The binder covers the exposed active-site loop of thioredoxin, a small redox protein, around the Trp-Cys-Gly-Pro-Cys motif. This surface is mostly loop: a prominent tryptophan at its centre, a proline and glycine on one side, and a strip of polar and nonpolar residues on the other. The binder is an antibody Fv, a paired VH and VL. Every structure and every effect on binding described here comes from a prediction model, not from a laboratory measurement.

Target, thioredoxin: MSSDLPVVVDFWAPWCGPCKQFAPIFEMVAAPFAERARFVKANTQNETVLGQRYNIRSIPTIAIFHHEQELARVSGAMSPQQLHKWLEEVLGGVGW
Starting binder, VH and VL: VH: QVQLKESGPGLVAPSQSLSITCTVSGFSLTDYNVNWIRQPPGKGLEWLGMIFLNGYTSYNSALKSRLSITKDNSKSQVFLKMNSLQTDDTARYYCARADDGIIISPAFDYWGQGTLVTVSA VL: DIQMTQTTSSLSASLGDRVTISCRASHDIENSLNWYQQKPDGTLKLLIYYANKLHSGVPSRFSGSGSGTDYSLTISNLEQEDVATYFCQQYGDSELTFGGGTKLEIK

Here is the predicted structure of the unmutated complex.
């Protein structure tokens, strides 16, 4: 079933070492937000409509979408605390 | 006009460190990744590492313990440092820009002319 | 740890010929492959990206093909300026690697 939750997207590619280092952080922080957002990884090497539509120019890029609207994005990996704080700020700001 | 130009020491003694500067023009280091590649005389190309537009780095794992790639965005310069040189580190060293306009891929669309580094006693 | 093999290290052909240069990956790289031309003076140029896409400004006599582990660069209607060494390069993992190169000469 499709959900009305915001979607947090980690844009990555196999050739990107920093993306691979960030992946476990992204997965770890997803658990406490499971009822507030969906967490999805997007492989930019496969050229998805989402990557092109949102003009992803660097990786890793983490972006939050709701109802096909981008709420925020960050270029670069974050620590677990940084990612958690950023998610609270963005999701809390729109009532999620 | 996009240009990259390497500037290095030419001759280096064994066990010393190598420092090469890649000076770029026609684009911003905040918009493109830059890669280092080397070629020993008469041999093929070897990728050394990449510095991402946001300052992250990725290295050839066989050389990682000896490599450091840094940059100064305001000076349009990328720096390669390699420690503990040996004679088999003799090569032409290139910097190259990765094209970011084709879905974030490491296609090296512009290359410097390369600088020869000879490691000899 | 993806190794790229160009089994033909040198190749000789005549003006106007069609030549094909092969490149094989040790693992499926899903078209994450580029081709470069290195002129005798050492100058490097991107020819083909993503296995089969022609880079801007490259003559249409160059084309790329293949999938999975097997890739090829084809040069139709050879010209004197095509004397060069050709390298494939993969980006299917974080260890970027080149093939050994194929040196093209014209008789």

Residues are numbered sequentially along each chain, not by an antibody scheme. In the starting model, the target's Trp15 is the hub. VH Met50, Phe52, Ile104 and Pro106 pack against it, as do VL Tyr91 and Ser94. VH Tyr56 reaches Pro18, Gly76 and Ala77, VH Leu53 lies on Ser58, and VL Ser32 hydrogen-bonds to Gln45. This is the first parent sequence.

## Variant 1: VH 58, VH 104 and VL 32

The VH Ser58Phe + VH Ile104Val + VL Ser32Asp substitution is predicted to reduce affinity for the target greatly. In the parent sequence, VH Ser58 only grazes Gly17, VH Ile104 packs on Trp15 and the Ile56–Ile59 stretch, and VL Ser32 hydrogen-bonds to Gln45. The variant yields no dependable bound arrangement, so its new contacts cannot be read. Valine is smaller than isoleucine and may fill the site less well, but the three mutations are not separated. The parent sequence is kept.

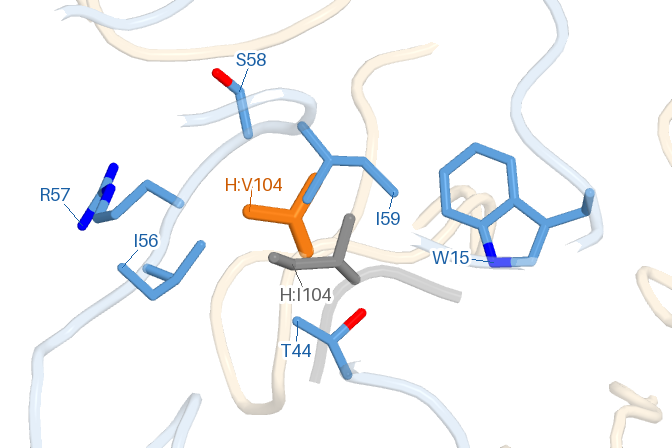
VH Ile104Val beside target residues Trp15, Thr44 and Ile56–Ile59, with the old side chain gray, the new one orange and the target blue. In every panel, a dashed line is a polar contact in that particular model; the description keeps to bonds found in a majority of the models.

## Variant 2: VL 93 and VL 94

Should VL Asp93Ser + VL Ser94Pro be made, predicted recognition of the target will continue essentially unaltered. Residue 93 lightly touches Pro14 and Trp15 before and after. Ser94 pairs backbone to backbone with Pro14 and packs on Trp15; Pro94 loses that hydrogen bond but packs on Trp15, Gly17 and Lys20. The added packing may offset the lost bond. The parent sequence is unchanged.

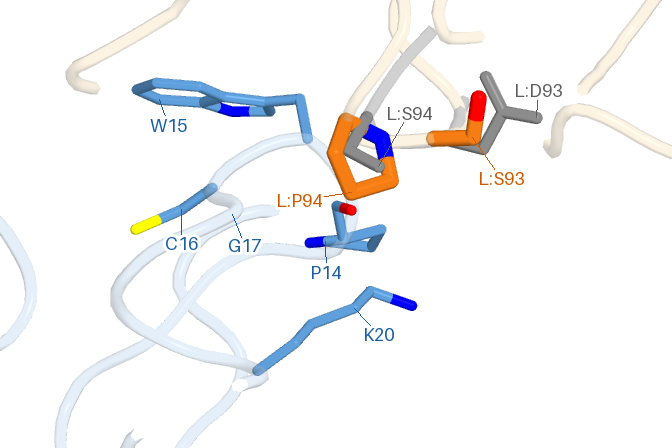
VL Asp93Ser and Ser94Pro near target residues Pro14, Trp15, Cys16, Gly17 and Lys20.

## Variant 3: VH 56, VH 106 and VL 93

Incorporating VH Tyr56Trp + VH Pro106Phe + VL Asp93Trp is expected to reduce affinity sharply. Tyr56 packs on Pro18, Gly76 and Ala77, and its side chain hydrogen-bonds to the backbone of Ala77. Pro106 packs on Trp15, while VL Asp93 only skims the loop. No trustworthy pose emerges for the variant. All three replacements are larger, so crowding is a plausible cause, though no single mutation can be blamed. The parent sequence stays.

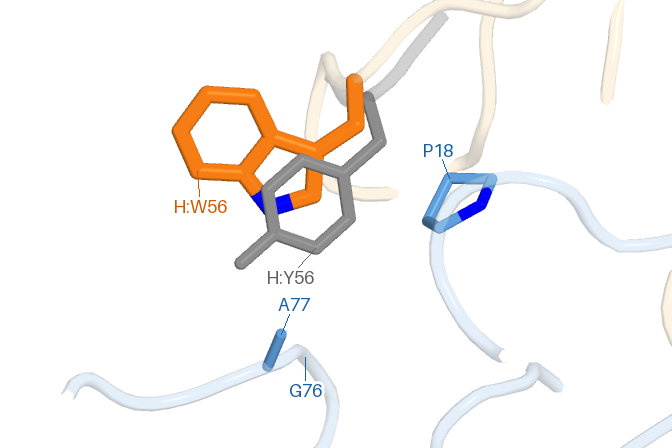
VH Tyr56Trp, laid onto the earlier design's pose, near target residues Pro18, Gly76 and Ala77.

## Variant 4: VH 103, VL 32 and VL 91

In the presence of VH Ile103Ser + VL Ser32Gly + VL Tyr91Arg, predicted binding to the target appears severely diminished. VH Ile103 has only a glancing contact with Thr44. VL Ser32 hydrogen-bonds to Gln45, and VL Tyr91 packs on both Trp15 and Gln45. The model finds no reliable placement for the variant. Exchanging an aromatic ring for a charged chain beside Trp15 may contribute, but the mutations arrive together. The parent sequence carries on.

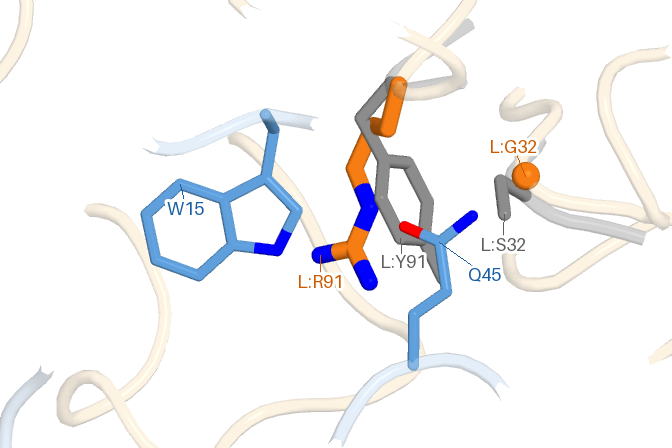
VL Tyr91Arg and Ser32Gly near target residues Trp15 and Gln45.

## Variant 5: VH 104 and VH 106

The VH Ile104Tyr + VH Pro106Asp substitution is predicted to reduce affinity for the target by a large margin. Both parent residues lean on Trp15; Ile104 also packs along Ile56–Ile59 and hydrogen-bonds to Trp15 through its own backbone. The variant's pose is too uncertain to interpret. Aspartate places a negative charge where a nonpolar proline met an aromatic ring, which may be unfavorable; the share due to Tyr104 is unknown. The parent sequence is retained.

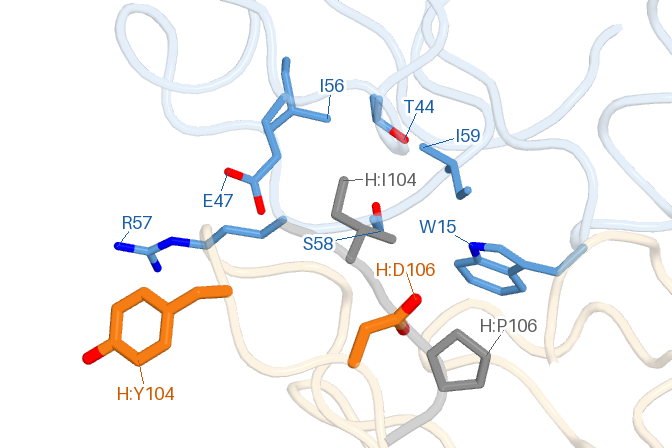
VH Ile104Tyr and Pro106Asp, laid onto the earlier design's pose, near target residues Trp15, Thr44, Glu47 and Ile56–Ile59.

## Variant 6: VH 103 and VL 93

Should VH Ile103Glu + VL Asp93Gly be made, recognition of the target is predicted to deteriorate. Glu103 gains a hydrogen bond to Gln52 and packs on it, whereas Ile103 merely brushed Thr44. VL residue 93 still only grazes Pro14 and Trp15. Elsewhere, VH Tyr56 loses its bond to the Ala77 backbone but touches Gly17 and Gln21, VL Tyr50 reaches Thr48, and VL Ser94 loses both its Pro14 bond and its Trp15 packing. These losses may outweigh the new contacts. The parent sequence remains.

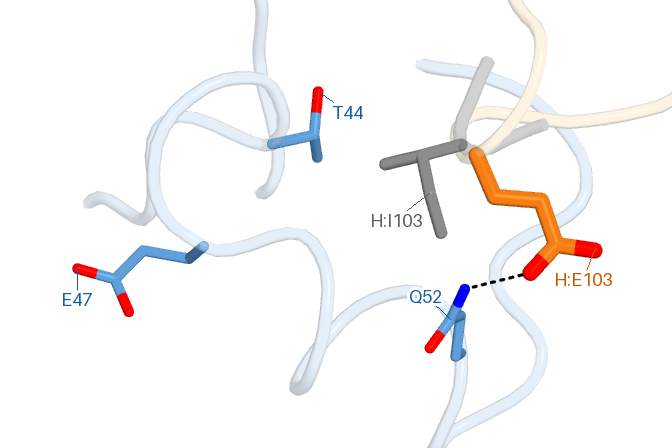
VH Ile103Glu near target residues Thr44, Glu47 and Gln52.

## Variant 7: VH 53 and VH 54

Incorporating VH Leu53Lys + VH Asn54Gly is not expected to alter affinity appreciably. Leu53 packs on Ser58; Lys53 instead hydrogen-bonds through its side chain to the backbone of Arg57. Asn54 lightly touches Ile59 and Gly76, and Gly54 makes no lasting contact. VH Ile104 also gives up its packing on Ile56. The new polar bond may compensate for the lost packing. The parent sequence is still the original one.

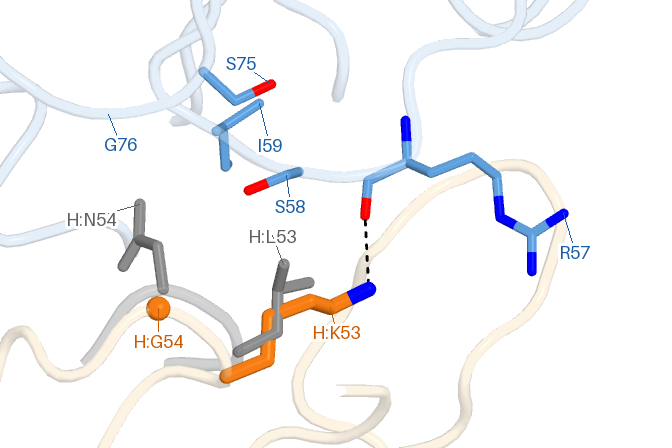
VH Leu53Lys and Asn54Gly near target residues Arg57, Ser58, Ile59, Ser75 and Gly76.

## Variant 8: VH 56 and VL 50

In the presence of VH Tyr56Leu + VL Tyr50Leu, predicted binding to the target appears enhanced. Leu56 keeps the packing on Pro18 but loses Tyr56's packing on Gly76 and Ala77 and its bond to the Ala77 backbone. VL Leu50 loses a faint touch on Gln45, and VH Ile104 no longer packs on Arg57. On paper the contacts shrink, so they do not explain the gain, nor show which leucine matters. Both mutations enter the new parent sequence.

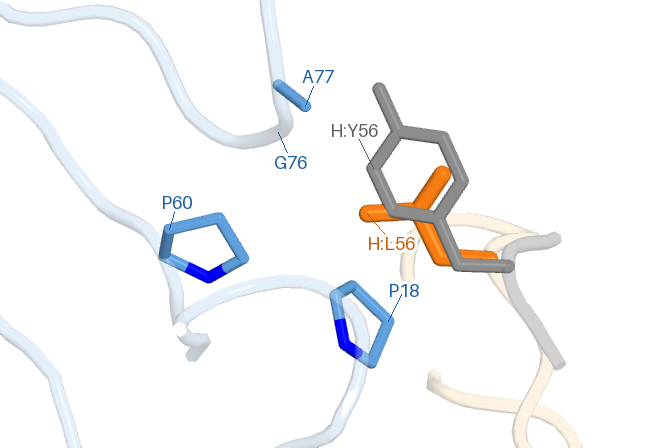
VH Tyr56Leu near target residues Pro18, Pro60, Gly76 and Ala77.

## Variant 9: VH 100 and VH 104

The VH Asp100Phe + VH Ile104Phe substitution is predicted to be roughly neutral with respect to affinity for the target. Asp100 skims Arg57, while Phe100 packs on Trp15, Arg57, Ser58 and Ile59. In this comparison the parent's Ile104 holds no steady contact; Phe104 packs on Gly51 and Gln52. The contacts alone do not say why so much added aromatic packing brings no clear gain. The parent sequence is unchanged.

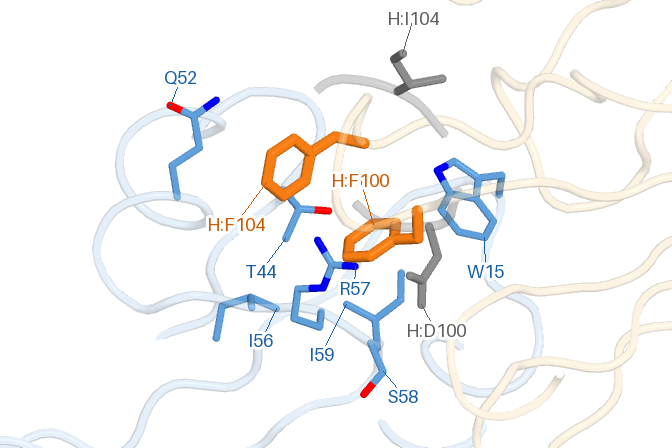
VH Ile104Phe and Asp100Phe near target residues Trp15, Thr44, Gln52 and Ile56–Ile59.

## Variant 10: VH 104 and VL 50

Should VH Ile104Phe + VL Leu50Tyr be made, predicted recognition of the target will continue much as before. Neither position holds a steady contact in the parent sequence here, and neither Phe104 nor Tyr50 acquires one. With so little changed at the interface, a neutral result is unsurprising. VL Leu50 therefore stays in the parent sequence.

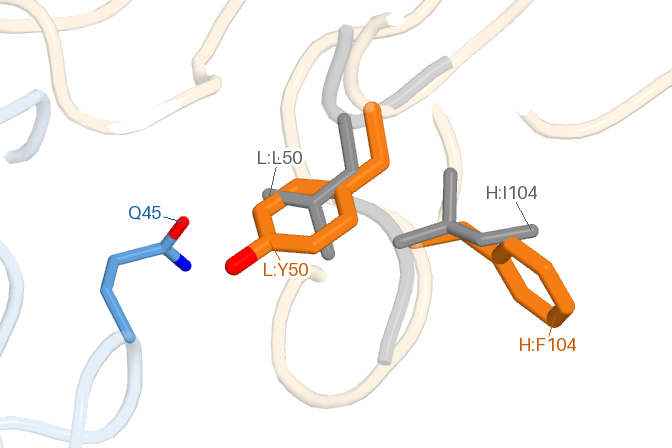
VH Ile104Phe and VL Leu50Tyr, with target residue Gln45.

## Variant 11: VH 56 and VL 93

Incorporating VH Leu56Asn + VL Asp93Gln is expected to reduce affinity drastically. Leu56 packs on Pro18, and VL Asp93 lightly touches Pro14, Trp15 and Lys20. The variant gives no pose firm enough to show replacement contacts. Asparagine is polar where leucine offers a nonpolar surface to proline, a likely handicap, although Gln93 may share responsibility. The parent sequence holds.

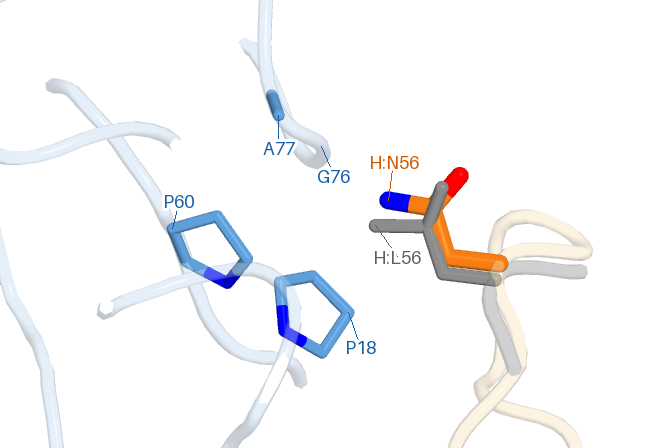
VH Leu56Asn near target residues Pro18, Pro60, Gly76 and Ala77.

## Variant 12: VH 53, VH 102 and VH 105

In the presence of VH Leu53Ala + VH Ile102Leu + VH Ser105Arg, predicted binding to the target appears largely unaffected. Ala53 is too short to keep Leu53's packing on Ser58. Leu102, replacing an isoleucine that only brushed Gln52, packs on Thr48 and Gln52 and makes a backbone hydrogen bond to Arg57. Arg105 replaces Ser105's light touches on Trp15 and Gln45 with a side-chain bond to the Thr44 backbone. Gains and losses may cancel. The parent sequence is kept.

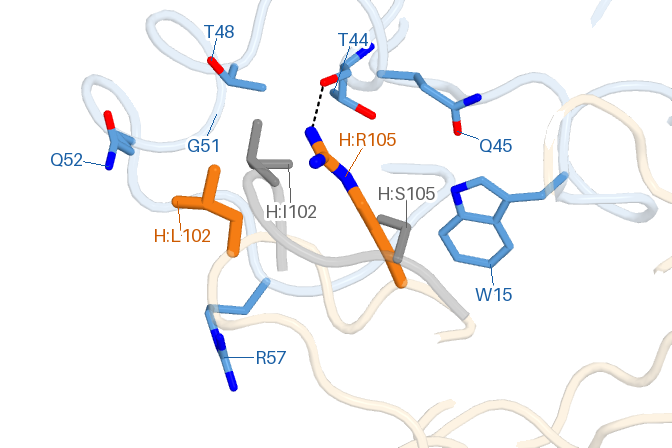
VH Ile102Leu and Ser105Arg near target residues Trp15, Thr44, Gln45, Thr48, Gly51, Gln52 and Arg57.

## Variant 13: VH 58 and VL 94

The VH Ser58Val + VL Ser94Thr substitution is predicted to reduce affinity for the target severely. Ser58 sits lightly against Gly17 and Pro18, and VL Ser94 packs on Trp15. No dependable pose is obtained. Valine removes the polar group at position 58, which may matter, but the pair leaves the effect of Thr94 unresolved. The parent sequence continues.

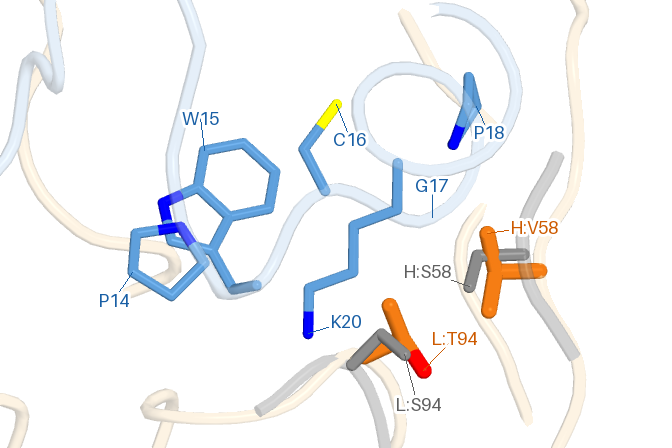
VL Ser94Thr and VH Ser58Val near target residues Pro14, Trp15, Cys16, Gly17, Pro18 and Lys20.

## Variant 14: VH 100, VL 92 and VL 94

Should VH Asp100Pro + VL Gly92Ser + VL Ser94Pro be made, recognition of the target is predicted to deteriorate. Residue 100 still only grazes Arg57, and VL residue 92 still only grazes Pro14. VL Pro94 extends the Trp15 packing to Gly17 and Lys20, just as it does in variant 2. The visible contacts hold or grow, so they do not explain the decline. The parent sequence stays in place.

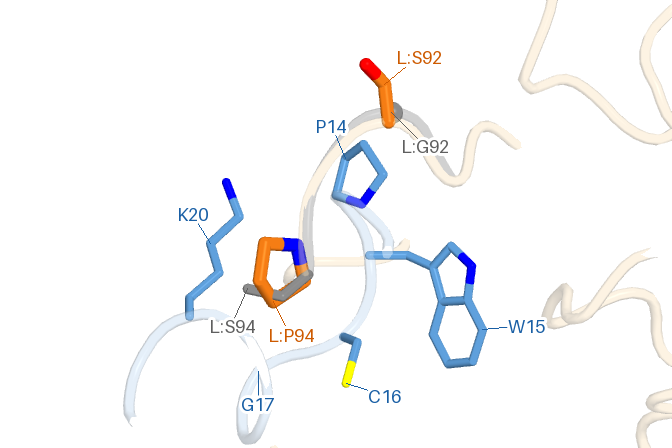
VL Ser94Pro and Gly92Ser near target residues Pro14, Trp15, Cys16, Gly17 and Lys20.

## Variant 15: VH 100 and VL 91

Incorporating VH Asp100Leu + VL Tyr91Arg is expected to reduce affinity heavily. Asp100 makes only a slight contact with Arg57, whereas VL Tyr91 packs on Trp15 and Gln45. Again the variant has no reliable pose. Losing the aromatic ring beside Trp15 is a reasonable suspect, as in variant 4, yet Leu100 is not tested alone. The parent sequence is retained.

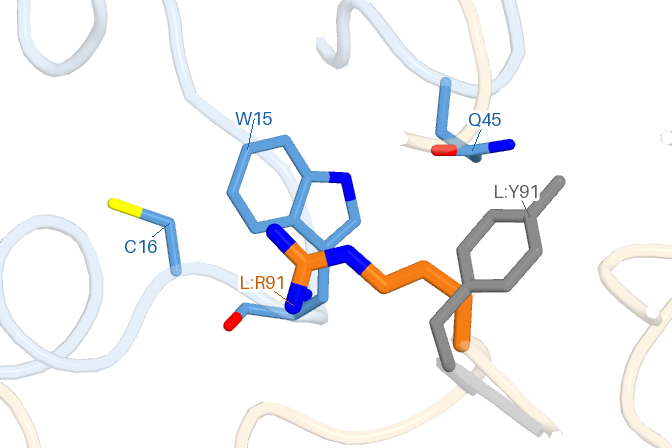
VL Tyr91Arg, laid onto the earlier design's pose, near target residues Trp15, Cys16 and Gln45.

## Variant 16: VH 57, VH 58 and VH 100

In the presence of VH Thr57Lys + VH Ser58Asp + VH Asp100Phe, predicted binding to the target appears enhanced. Lys57, like Thr57, merely touches Pro18. Asp58 turns a light contact into a side-chain hydrogen bond to the Gly17 backbone, with packing on Pro18. Phe100 packs on Arg57, VH Ile103 gains Thr48, and VH Ile104 gains Arg57 and Ser58. The added polar bond and aromatic packing may both help, but their shares are unknown. All three mutations join the parent sequence.

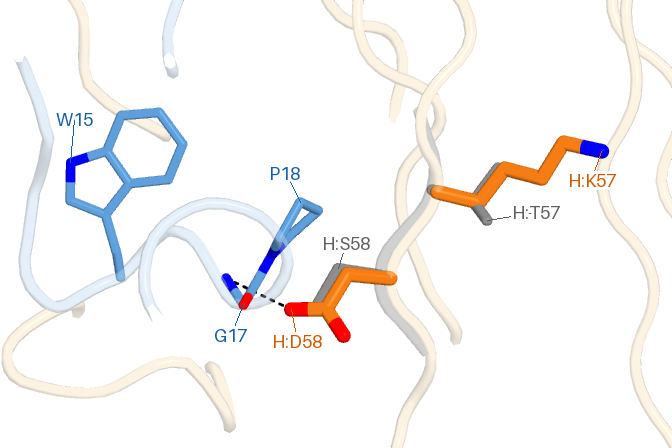
VH Ser58Asp and Thr57Lys near target residues Trp15, Gly17 and Pro18.

## Variant 17: VH 103 and VH 104

The VH Ile103Asn + VH Ile104Phe substitution is predicted to enhance affinity for the target. Asn103 trades packing on Thr48 for light touches on Gln45 and Thr48. Ile104 packs on Trp15, Ile56, Arg57 and Ser58, with a backbone bond to Gln45. Phe104 packs instead on Thr44, Thr48, Gly51 and Gln52, with backbone bonds to Trp15 and Gln45. Phe100 now also covers Trp15, Thr44 and Ile56. Two large rings covering neighbouring patches may explain the gain, though Asn103 could contribute. Both mutations are carried forward.

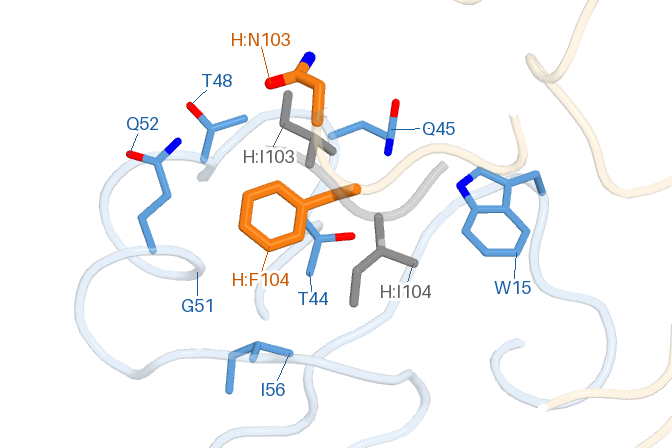
VH Ile104Phe and Ile103Asn near target residues Trp15, Thr44, Gln45, Thr48, Gly51, Gln52 and Ile56.

## The final design

The last variant is the best overall, with predicted affinity far above that of the starting binder. It carries VH Leu56, Lys57, Asp58, Phe100, Asn103 and Phe104, and VL Leu50.

Final binder, VH and VL: VH: QVQLKESGPGLVAPSQSLSITCTVSGFSLTDYNVNWIRQPPGKGLEWLGMIFLNGLKDYNSALKSRLSITKDNSKSQVFLKMNSLQTDDTARYYCARADFGINFSPAFDYWGQGTLVTVSA VL: DIQMTQTTSSLSASLGDRVTISCRASHDIENSLNWYQQKPDGTLKLLIYLANKLHSGVPSRFSGSGSGTDYSLTISNLEQEDVATYFCQQYGDSELTFGGGTKLEIK

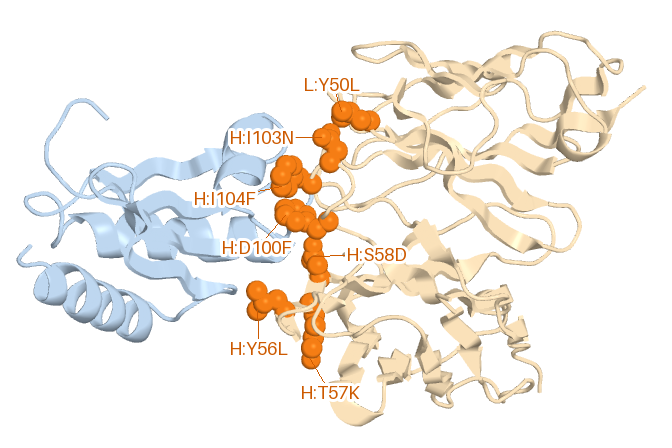
The whole final complex, with the target pale blue, the binder pale orange and the side chains that differ from the start shown as orange spheres.

## What this target wants from a binder

The predictions favor a nonpolar, largely aromatic cover over Trp15. In the final model, VH Met50, Phe52, Phe100 and Pro106 and VL Tyr91 and Ser94 all pack on it. Tyr91 looks worth keeping: both variants with Arg91 fare far worse, though each carries other mutations. Pro106 also looks sensitive, since variants with phenylalanine or aspartate there fail badly, again in company.

Beside this hub, the favored side chain at VH 56 is a medium-sized nonpolar one facing Pro18. Leucine appears in an improved variant; tryptophan and asparagine appear in much poorer ones. At VH 58, a small acidic residue that can bond to the Gly17 backbone is favored, while phenylalanine and valine accompany large losses.

On the other side, phenylalanines at VH 100 and 104 suit the strip from Thr44 to Ile59, but context matters. The pair is neutral in variant 9, and the gains come only alongside changes at 57, 58 and 103. Proline or leucine at 100, and valine or tyrosine at 104, occur only in weaker variants.

Some positions seem forgiving: VH 53 accepts lysine or alanine, and VL 50 accepts leucine or tyrosine, without a clear predicted cost in the combinations tried. VL 93 is less so, as serine is tolerated while tryptophan, glycine and glutamine come with losses. The predictions therefore advise against putting charge beside Trp15, against bulk where the fit is already close, and against counting contacts alone, because variant 8 improves while losing several.